The target is a cysteine-rich CPCC family protein from Bacillales.

Target sequence: MCARYTCPVCGYDGLEEPTYYENFAGSNEICACCGFEFGVDDFDCDTFEHEGLTEREIVEESHRIWREKWINDHFELFDVSAFPKEKKNGRFLKEAGAIKQLNRIKKEGL

Starting antibody Fv, numbered sequentially along each chain: VH: QVQLVQSGAEVKKPGASVKVSCKASGYTFTDFSIHWVRQAPGQGLEWMGYIRIHGGITKYNEKFKGKATMTSDTSASTAYMELSSLRSDDTAVYYCARYRKGGYLSFAYWGQGTTVTVSS VL: DIVMTQSPSTLSASVGDRVTITCKASQSIFSRLAWYQQKPGKAPKLLISDASTLQSGVPSRFSGSGSGTEFTLTISSLQPDDFATYFCQQGAKFPLTFGQGTKLEIK

Modelled complex:
Amino acid sequence: MCARYTCPVCGYDGLEEPTYYENFAGSNEICACCGFEFGVDDFDCDTFEHEGLTEREIVEESHRIWREKWINDHFELFDVSAFPKEKKNGRFLKEAGAIKQLNRIKKEGL
Amino acid sequence: QVQLVQSGAEVKKPGASVKVSCKASGYTFTDFSIHWVRQAPGQGLEWMGYIRIHGGITKYNEKFKGKATMTSDTSASTAYMELSSLRSDDTAVYYCARYRKGGYLSFAYWGQGTTVTVSS
Amino acid sequence: DIVMTQSPSTLSASVGDRVTITCKASQSIFSRLAWYQQKPGKAPKLLISDASTLQSGVPSRFSGSGSGTEFTLTISSLQPDDFATYFCQQGAKFPLTFGQGTKLEIK
């Protein structure tokens, strides 16, 4: 696998697969950074009403909510061992790296 | 080839506990959640919850919070579900299951089931 | 919770018949519906995922259709091995929920 893919939730750029196929079938990959599981957590969110929304709208809102929680949890890493020491403060991604990732989401239109 | 092999049948008295095991093989155990589904005699299927093996993160159907505890042992490639304070209406077949790759939450792989009988 | 309602609860049919089982969801689940076959004493077997995708090793006489709230499982020419109980299951929202089942019996 030569290509890496960007997590649309937190901006981590080390995903091994595209996150969704054409019909919003998730890859089942778990982002090593934020812990979002594509195809599971996108439809699990209880904090908004799904009725009347499209699949895209549900997925996008679930990403936004998970991102906000990840930010509020101080960028806690899901798989700490996947990150080199210089990128983290204990179990947390360093703020400078997290901001770079979040800016990548905006730049890539995710 | 993916396999889930469960522990054998259990007969318990009310108030006891039971711990059902589900040993996985044929895939990287930490890559997928293990889900638990119950079927009471003559009844349909009820989703109980899952354990995300990587990280040990659990999600329970509200109906089973406080009743079921899901754990795993990654060195043994085994998931566990413990039922506490057993009552006669906990009598059921308990299945572990794993969804198919592709994100549809469709369970392509099932354990053979563990019958738990609670009787006085 | 999303309530899944199957009809009929019991269906009597003969070998060679075309059989249709329906499943209704209490709100849209898009195409996130699975169909299972279960025989006595056995675990459920996945037949169809994503409403219409036939699983590997499942005979082509099985097919699924529908989206949104209404779905069907069709067996085009019933075989002796097909007498079983069938369940639908939604994968759109936790808790995951199953239909109450349809028992397909020999007439």

All structures and outcomes here come from comparing computer predictions of the complex, and none has been measured.

We begin with VH Y99W, in CDR-H3. In the starting design, our first template, VH Tyr99 rests against target Asn28 and Val40 and forms a hydrogen bond with target Glu37. The Y99W variant is predicted to bind the target worse. It cannot be placed on the target with confidence, so we have no new contacts to inspect. Tryptophan keeps the aromatic character of tyrosine but adds a second ring, and a reasonable inference is that this position has little room for extra bulk. We keep the template.

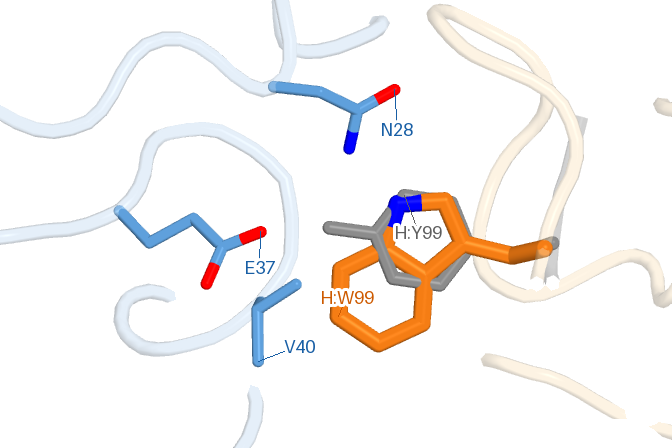
VH Y99W with target Asn28, Glu37 and Val40, showing the old side chain in gray, the new one in orange and the target residues in blue. Throughout, dashed lines are the polar contacts of just the one model drawn; the text follows the consensus of the predictions, so the two can differ.

Next comes VL F94V, in CDR-L3, where the phenylalanine ring lies against target Val40 and Asp44. If we introduce F94V, we see much looser predicted binding, and the complex no longer has a reliable arrangement. Valine is also hydrophobic, but it is short and branches close to the backbone. It probably cannot reach across the surface that the ring covers. VL Phe94 stays.

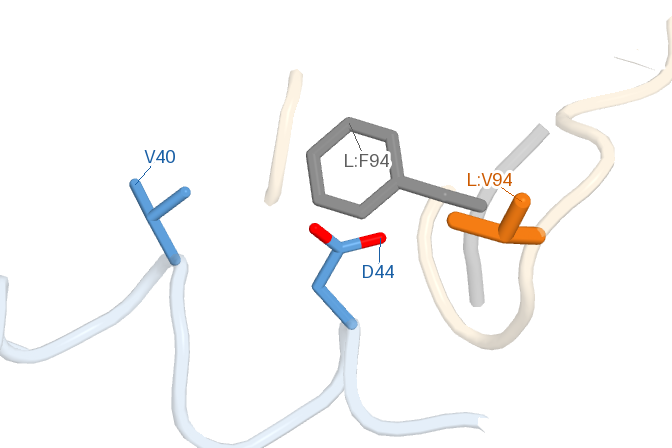
VL F94V with target Val40 and Asp44.

VH Y50F removes the hydroxyl from a CDR-H2 tyrosine that also touches target Val40. According to the structural model, Y50F greatly decreases binding to the target, and it leaves the antibody's placement uncertain. The contacts do not explain so large a loss, since phenylalanine should be able to lie against a valine much as tyrosine does. The template is unchanged.

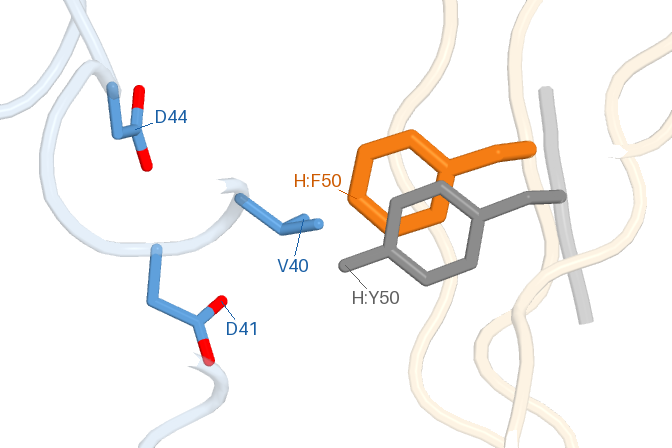
VH Y50F with target Val40, Asp41 and Asp44.

Further along CDR-H2, VH H54K replaces a histidine that sits against target Phe78 and Asp79. In the presence of H54K, predicted binding appears enhanced. VH Lys54 keeps the contact with Phe78, though not the one with Asp79. The hydrocarbon part of a lysine can lie along an aromatic ring, and its positive tip may suit this acidic target in a general way, but no new salt bridge appears to confirm that reading. This variant becomes the template.

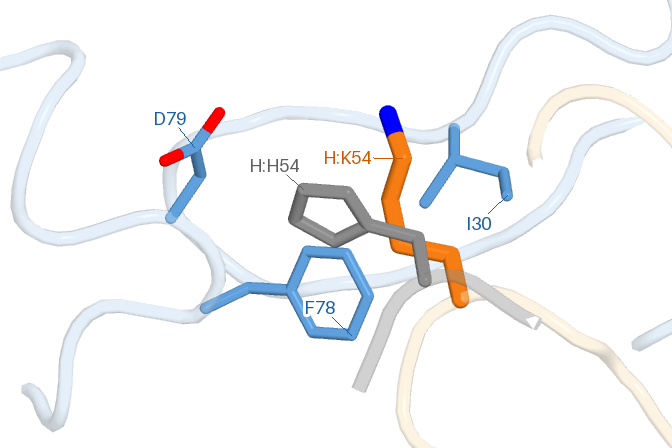
VH H54K with target Ile30, Phe78 and Asp79.

Now consider a pair, VH Y50T + VH G102H. VH Tyr50 contacts target Val40, while VH Gly102, in CDR-H3, makes a hydrogen bond through its backbone to target Asn28. The Y50T + G102H variant is predicted to bind the target about as well as the template. VH Thr50 has no consistent contact with the target. VH His102 keeps the backbone bond, adds a hydrogen bond to target Glu17 and settles against target Tyr21 and Ser27. A gain at one position may be offsetting a loss at the other, although the pair alone cannot establish this. Neither substitution is carried forward from this variant.

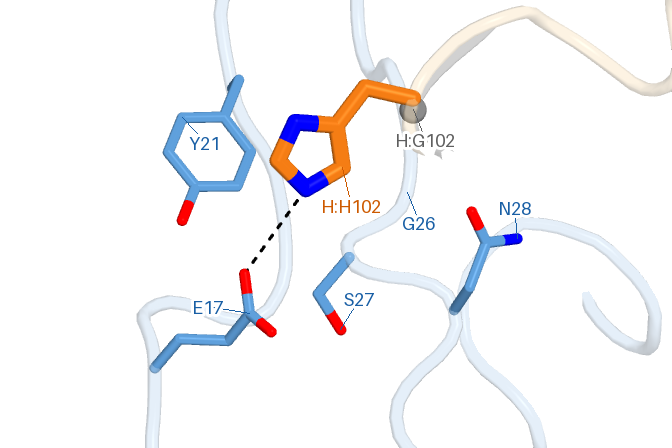
VH G102H with target Glu17, Tyr21, Gly26, Ser27 and Asn28.

Another pair is VH F32Y + VH R52K. VH Phe32, in CDR-H1, only grazes target Asn28. VH Arg52, in CDR-H2, lies against target Ile30, donates a hydrogen bond to the backbone of target Gly35 and forms salt bridges with target Glu37 and Asp41. If we introduce both substitutions, predicted binding holds roughly steady.

VH Tyr32 now makes fuller contact with Asn28. VH Lys52 keeps the interactions with Ile30, Gly35 and Asp41, and touches Glu37 without a salt bridge. Elsewhere, VH Lys54 gains a salt bridge to target Asp79, and VL Phe94 reaches target Phe43. Lysine seems able to do much of the arginine's work, perhaps with the other new contacts making up the difference. We stay with the template.

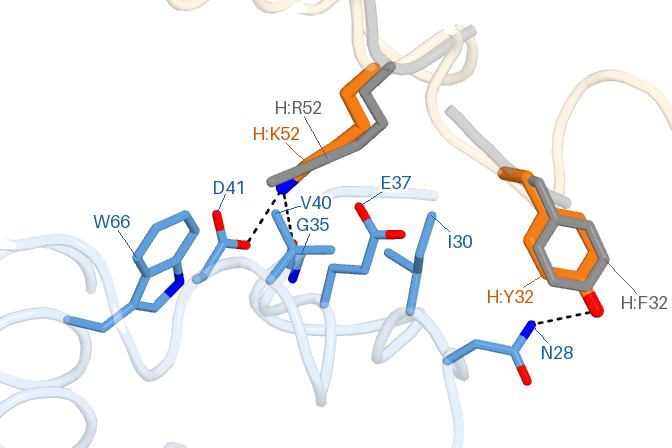
VH F32Y + VH R52K with target Asn28, Ile30, Gly35, Glu37, Val40, Asp41 and Trp66.

VH G55K puts a long, positive side chain on a CDR-H2 glycine that just brushes target Phe78. According to the model, G55K leaves binding essentially unaffected. VH Lys55 does lie against Phe78, but its neighbor VH Lys54 already touches that residue, so the extra contact may add little. Notice that a new contact need not make a better design. The template retains its glycine.

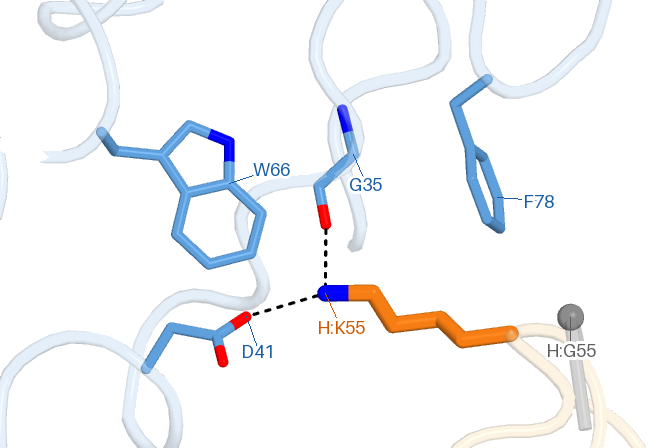
VH G55K with target Gly35, Asp41, Trp66 and Phe78.

With VH R52Y we return to the arginine that engages target Ile30, Gly35, Glu37 and Asp41. In the presence of R52Y, predicted binding appears sharply diminished, and no dependable structure of the complex emerges. Tyrosine offers a ring and a hydrogen bond donor, but it cannot form salt bridges with the target's carboxylates. Since lysine is tolerated here, at least alongside VH F32Y, the likely requirement is a positive charge on a flexible side chain. We keep VH Arg52.

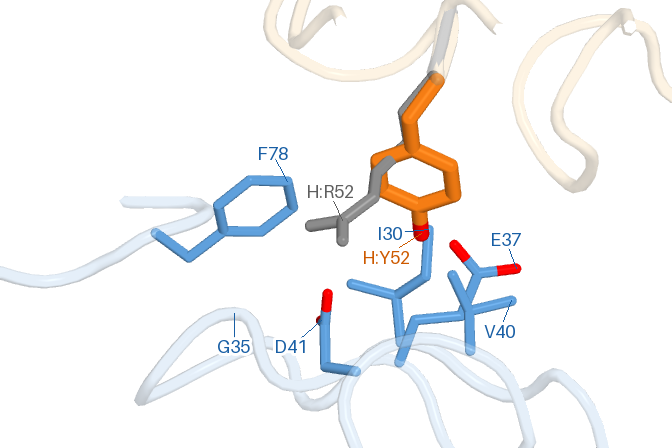
VH R52Y, laid onto the template's pose, with target Ile30, Gly35, Glu37, Val40, Asp41 and Phe78.

VL A92W enlarges a CDR-L3 alanine that makes only marginal contact with target Phe43. The A92W variant is predicted to bind the target far worse. Its position on the target is too uncertain for us to assign contacts. The broad, rigid indole of tryptophan may not fit the space beside Phe43, even though aromatic rings often pair well. The substitution is dropped.

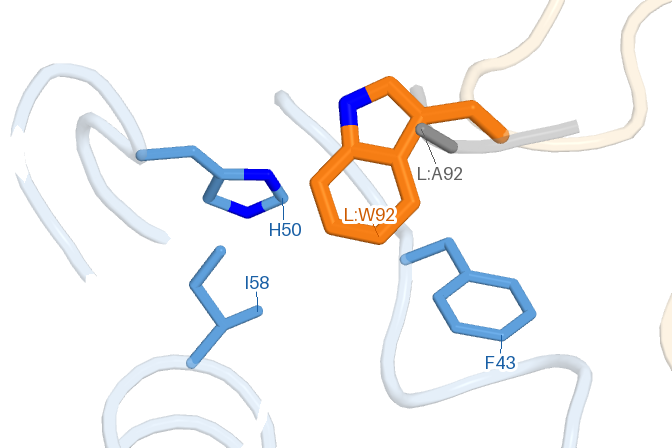
VL A92W with target Phe43, His50 and Ile58.

In CDR-L1, VL R32Y replaces an arginine that hydrogen bonds to the backbone of target Phe24, leans on target Phe43 and forms a salt bridge with target Glu55. If we introduce R32Y, the prediction is much looser binding, with no trustworthy placement of the antibody. A tyrosine might preserve the contact with Phe43, but it probably cannot satisfy both a backbone carbonyl and a carboxylate as the charged guanidinium group does. VL Arg32 remains in the template.

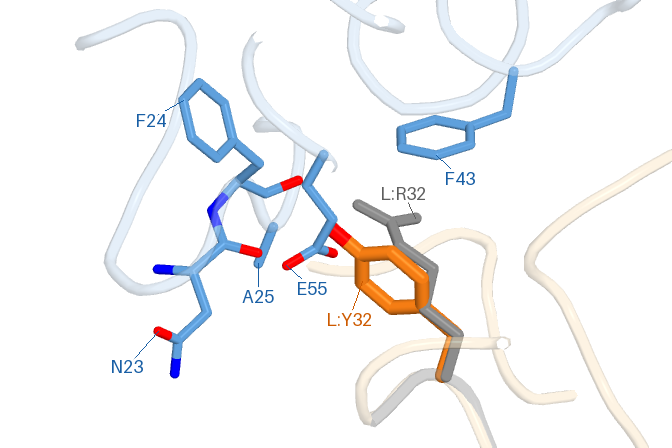
VL R32Y, laid onto the template's pose, with target Asn23, Phe24, Ala25, Phe43 and Glu55.

VH G55E gives an acidic side chain to the glycine that lightly touches target Phe78. According to the structural model, G55E strongly decreases binding, and the geometry of the complex becomes unclear. Compare the lysine at this position, which is tolerated: simply having a side chain is unlikely to be the problem. Charge is the more plausible cause, because this loop faces a surface bearing target Glu37, Asp41 and Asp79, which would tend to repel a glutamate. Again we keep the glycine.

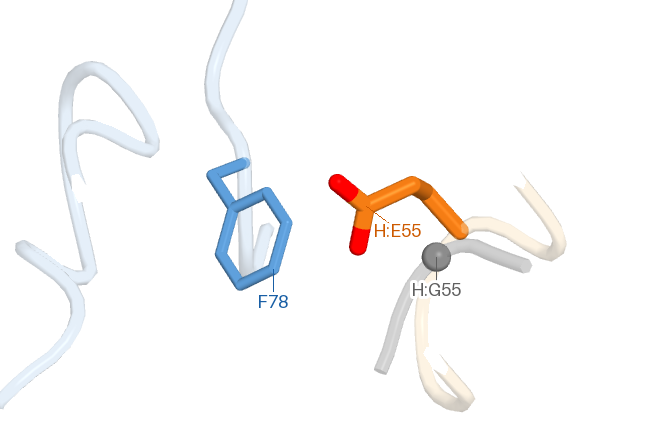
VH G55E with target Phe78.

VH Y99W now comes up on the template that carries VH Lys54. Here VH Tyr99 touches target Val40, without the hydrogen bond to target Glu37 seen in the starting design. In the presence of Y99W, modelled binding appears diminished. This time we can see contacts: VH Trp99 lies against target Asn28 and Val40, while VH Tyr104 loses a hydrogen bond to the backbone of target Glu22. This suggests that the larger ring is accommodated at a cost to the rest of CDR-H3. The template stands.

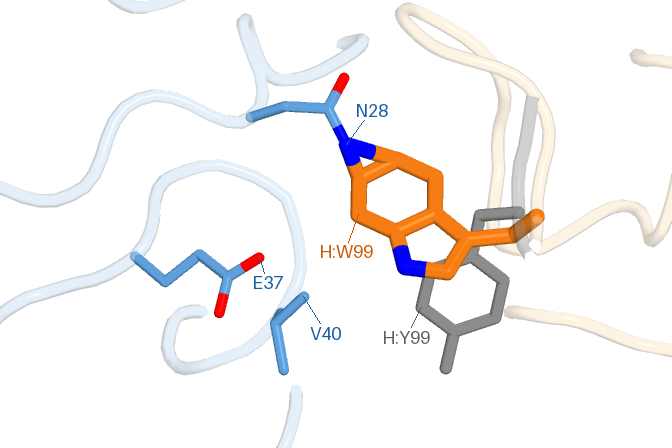
VH Y99W with target Asn28, Glu37 and Val40.

VH Y99I + VL A92Y changes both chains at once. In the template, VH Tyr99 contacts target Val40, and VL Ala92 scarcely reaches target Phe43. The Y99I + A92Y variant is predicted to bind the target better.

VL Tyr92 lies against Phe43 and forms a hydrogen bond with target His50, whereas VH Ile99 only skims target Asn28. In addition, VH Leu105 now meets Val40, and VL Arg32 gains a hydrogen bond to the backbone of target Asn23. The new tyrosine may supply a well-placed ring and hydroxyl, and the smaller isoleucine may let CDR-H3 settle more closely. Because the substitutions arrive together, we cannot credit either alone. Both enter the template.

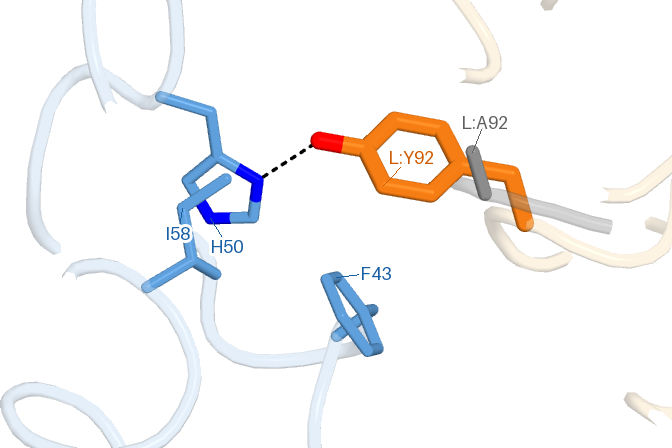
VL A92Y with target Phe43, His50 and Ile58.

On this template, VL Y92W exchanges one aromatic residue for another, replacing the tyrosine that touches target Phe43 and bonds to target His50. If we introduce Y92W, we see far looser predicted binding, and the model cannot settle on a bound arrangement. Tryptophan has now fared badly here in place of both alanine and tyrosine. Alanine makes no bond to His50, so losing that bond cannot account for both results, and the shape of the indole is the likelier common cause. We retain VL Tyr92.

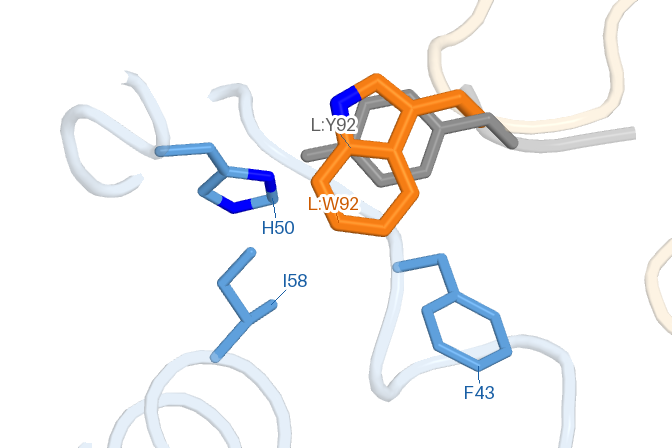
VL Y92W with target Phe43, His50 and Ile58.

Now take VH G102H by itself. The glycine's contact is still its backbone hydrogen bond to target Asn28. According to the structural model, G102H increases binding to the target. VH His102 hydrogen bonds to target Glu17 and rests against target Tyr21 and Ser27, and VL Asp50, in CDR-L2, gains a hydrogen bond to target Asn23. The backbone bond to Asn28 is no longer seen, nor is the bond from VH Arg52 to target Gly35.

The polar imidazole ring probably helps by reaching a surface that glycine leaves uncovered. This fits the idea that VH Y50T masked a benefit in the earlier pair, although the templates differ. G102H is carried forward.

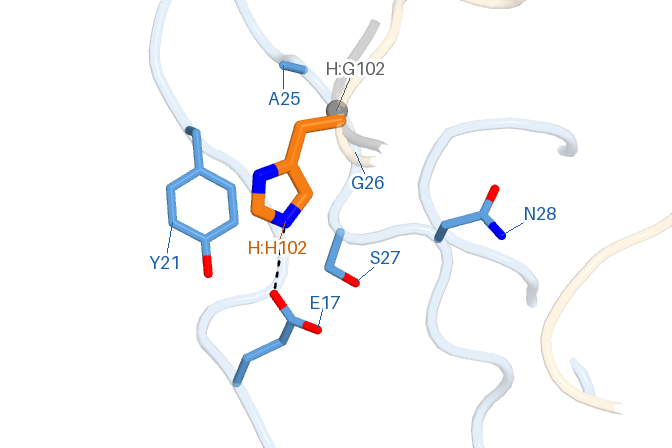
VH G102H with target Glu17, Tyr21, Ala25, Gly26, Ser27 and Asn28.

The best design overall therefore carries VH H54K + VH Y99I + VH G102H + VL A92Y. It is predicted to bind far better than the starting design, and its interface is modelled with confidence.

Final sequence: VH: QVQLVQSGAEVKKPGASVKVSCKASGYTFTDFSIHWVRQAPGQGLEWMGYIRIKGGITKYNEKFKGKATMTSDTSASTAYMELSSLRSDDTAVYYCARIRKHGYLSFAYWGQGTTVTVSS VL: DIVMTQSPSTLSASVGDRVTITCKASQSIFSRLAWYQQKPGKAPKLLISDASTLQSGVPSRFSGSGSGTEFTLTISSLQPDDFATYFCQQGYKFPLTFGQGTKLEIK

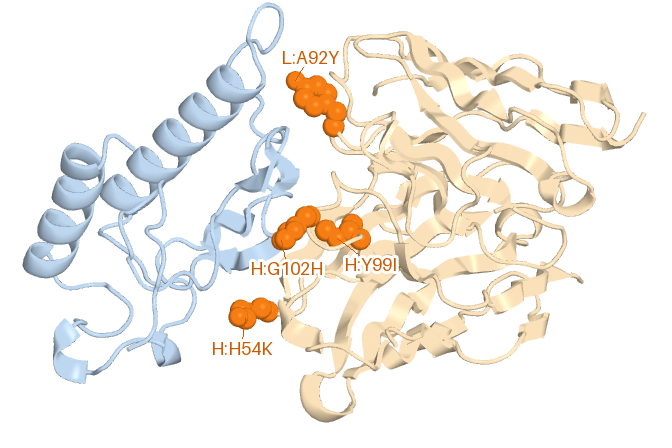
The whole final complex, with the target in pale blue, the antibody in pale orange and the side chains that differ from the start as orange spheres.

What, then, does this target want from a binder? The predictions favor positive side chains opposite its acidic residues. VH Arg52 pairs with target Glu37 and Asp41, and VL Arg32 with target Glu55. VH Lys59 and VH Lys101, neither of which is varied, pair with target Asp44 and Glu17 respectively. Lysine is also preferred to histidine at VH position 54, beside target Phe78.

Among these charges, the predictions favor rings of particular shapes: VH Tyr50 and VL Phe94 on target Val40, and VH His102 against target Tyr21 with a hydrogen bond to Glu17. VL Tyr92, beside target Phe43 and His50, is favored in combination with isoleucine at VH position 99. VH Tyr104, on target Asn23 and Ala25, and VL Phe30, on target Thr54, Glu55 and Ile58, also contribute to the modelled interface, though no variant tests them.

The same predictions advise against exchanging either interface arginine for tyrosine, placing glutamate at VH position 55, trimming VL Phe94 to valine or VH Tyr50 to phenylalanine, and putting tryptophan at VH position 99 or VL position 92. They favor keeping the salt bridges and extending small residues with moderately sized rings that can both lie against the target and hydrogen bond to it.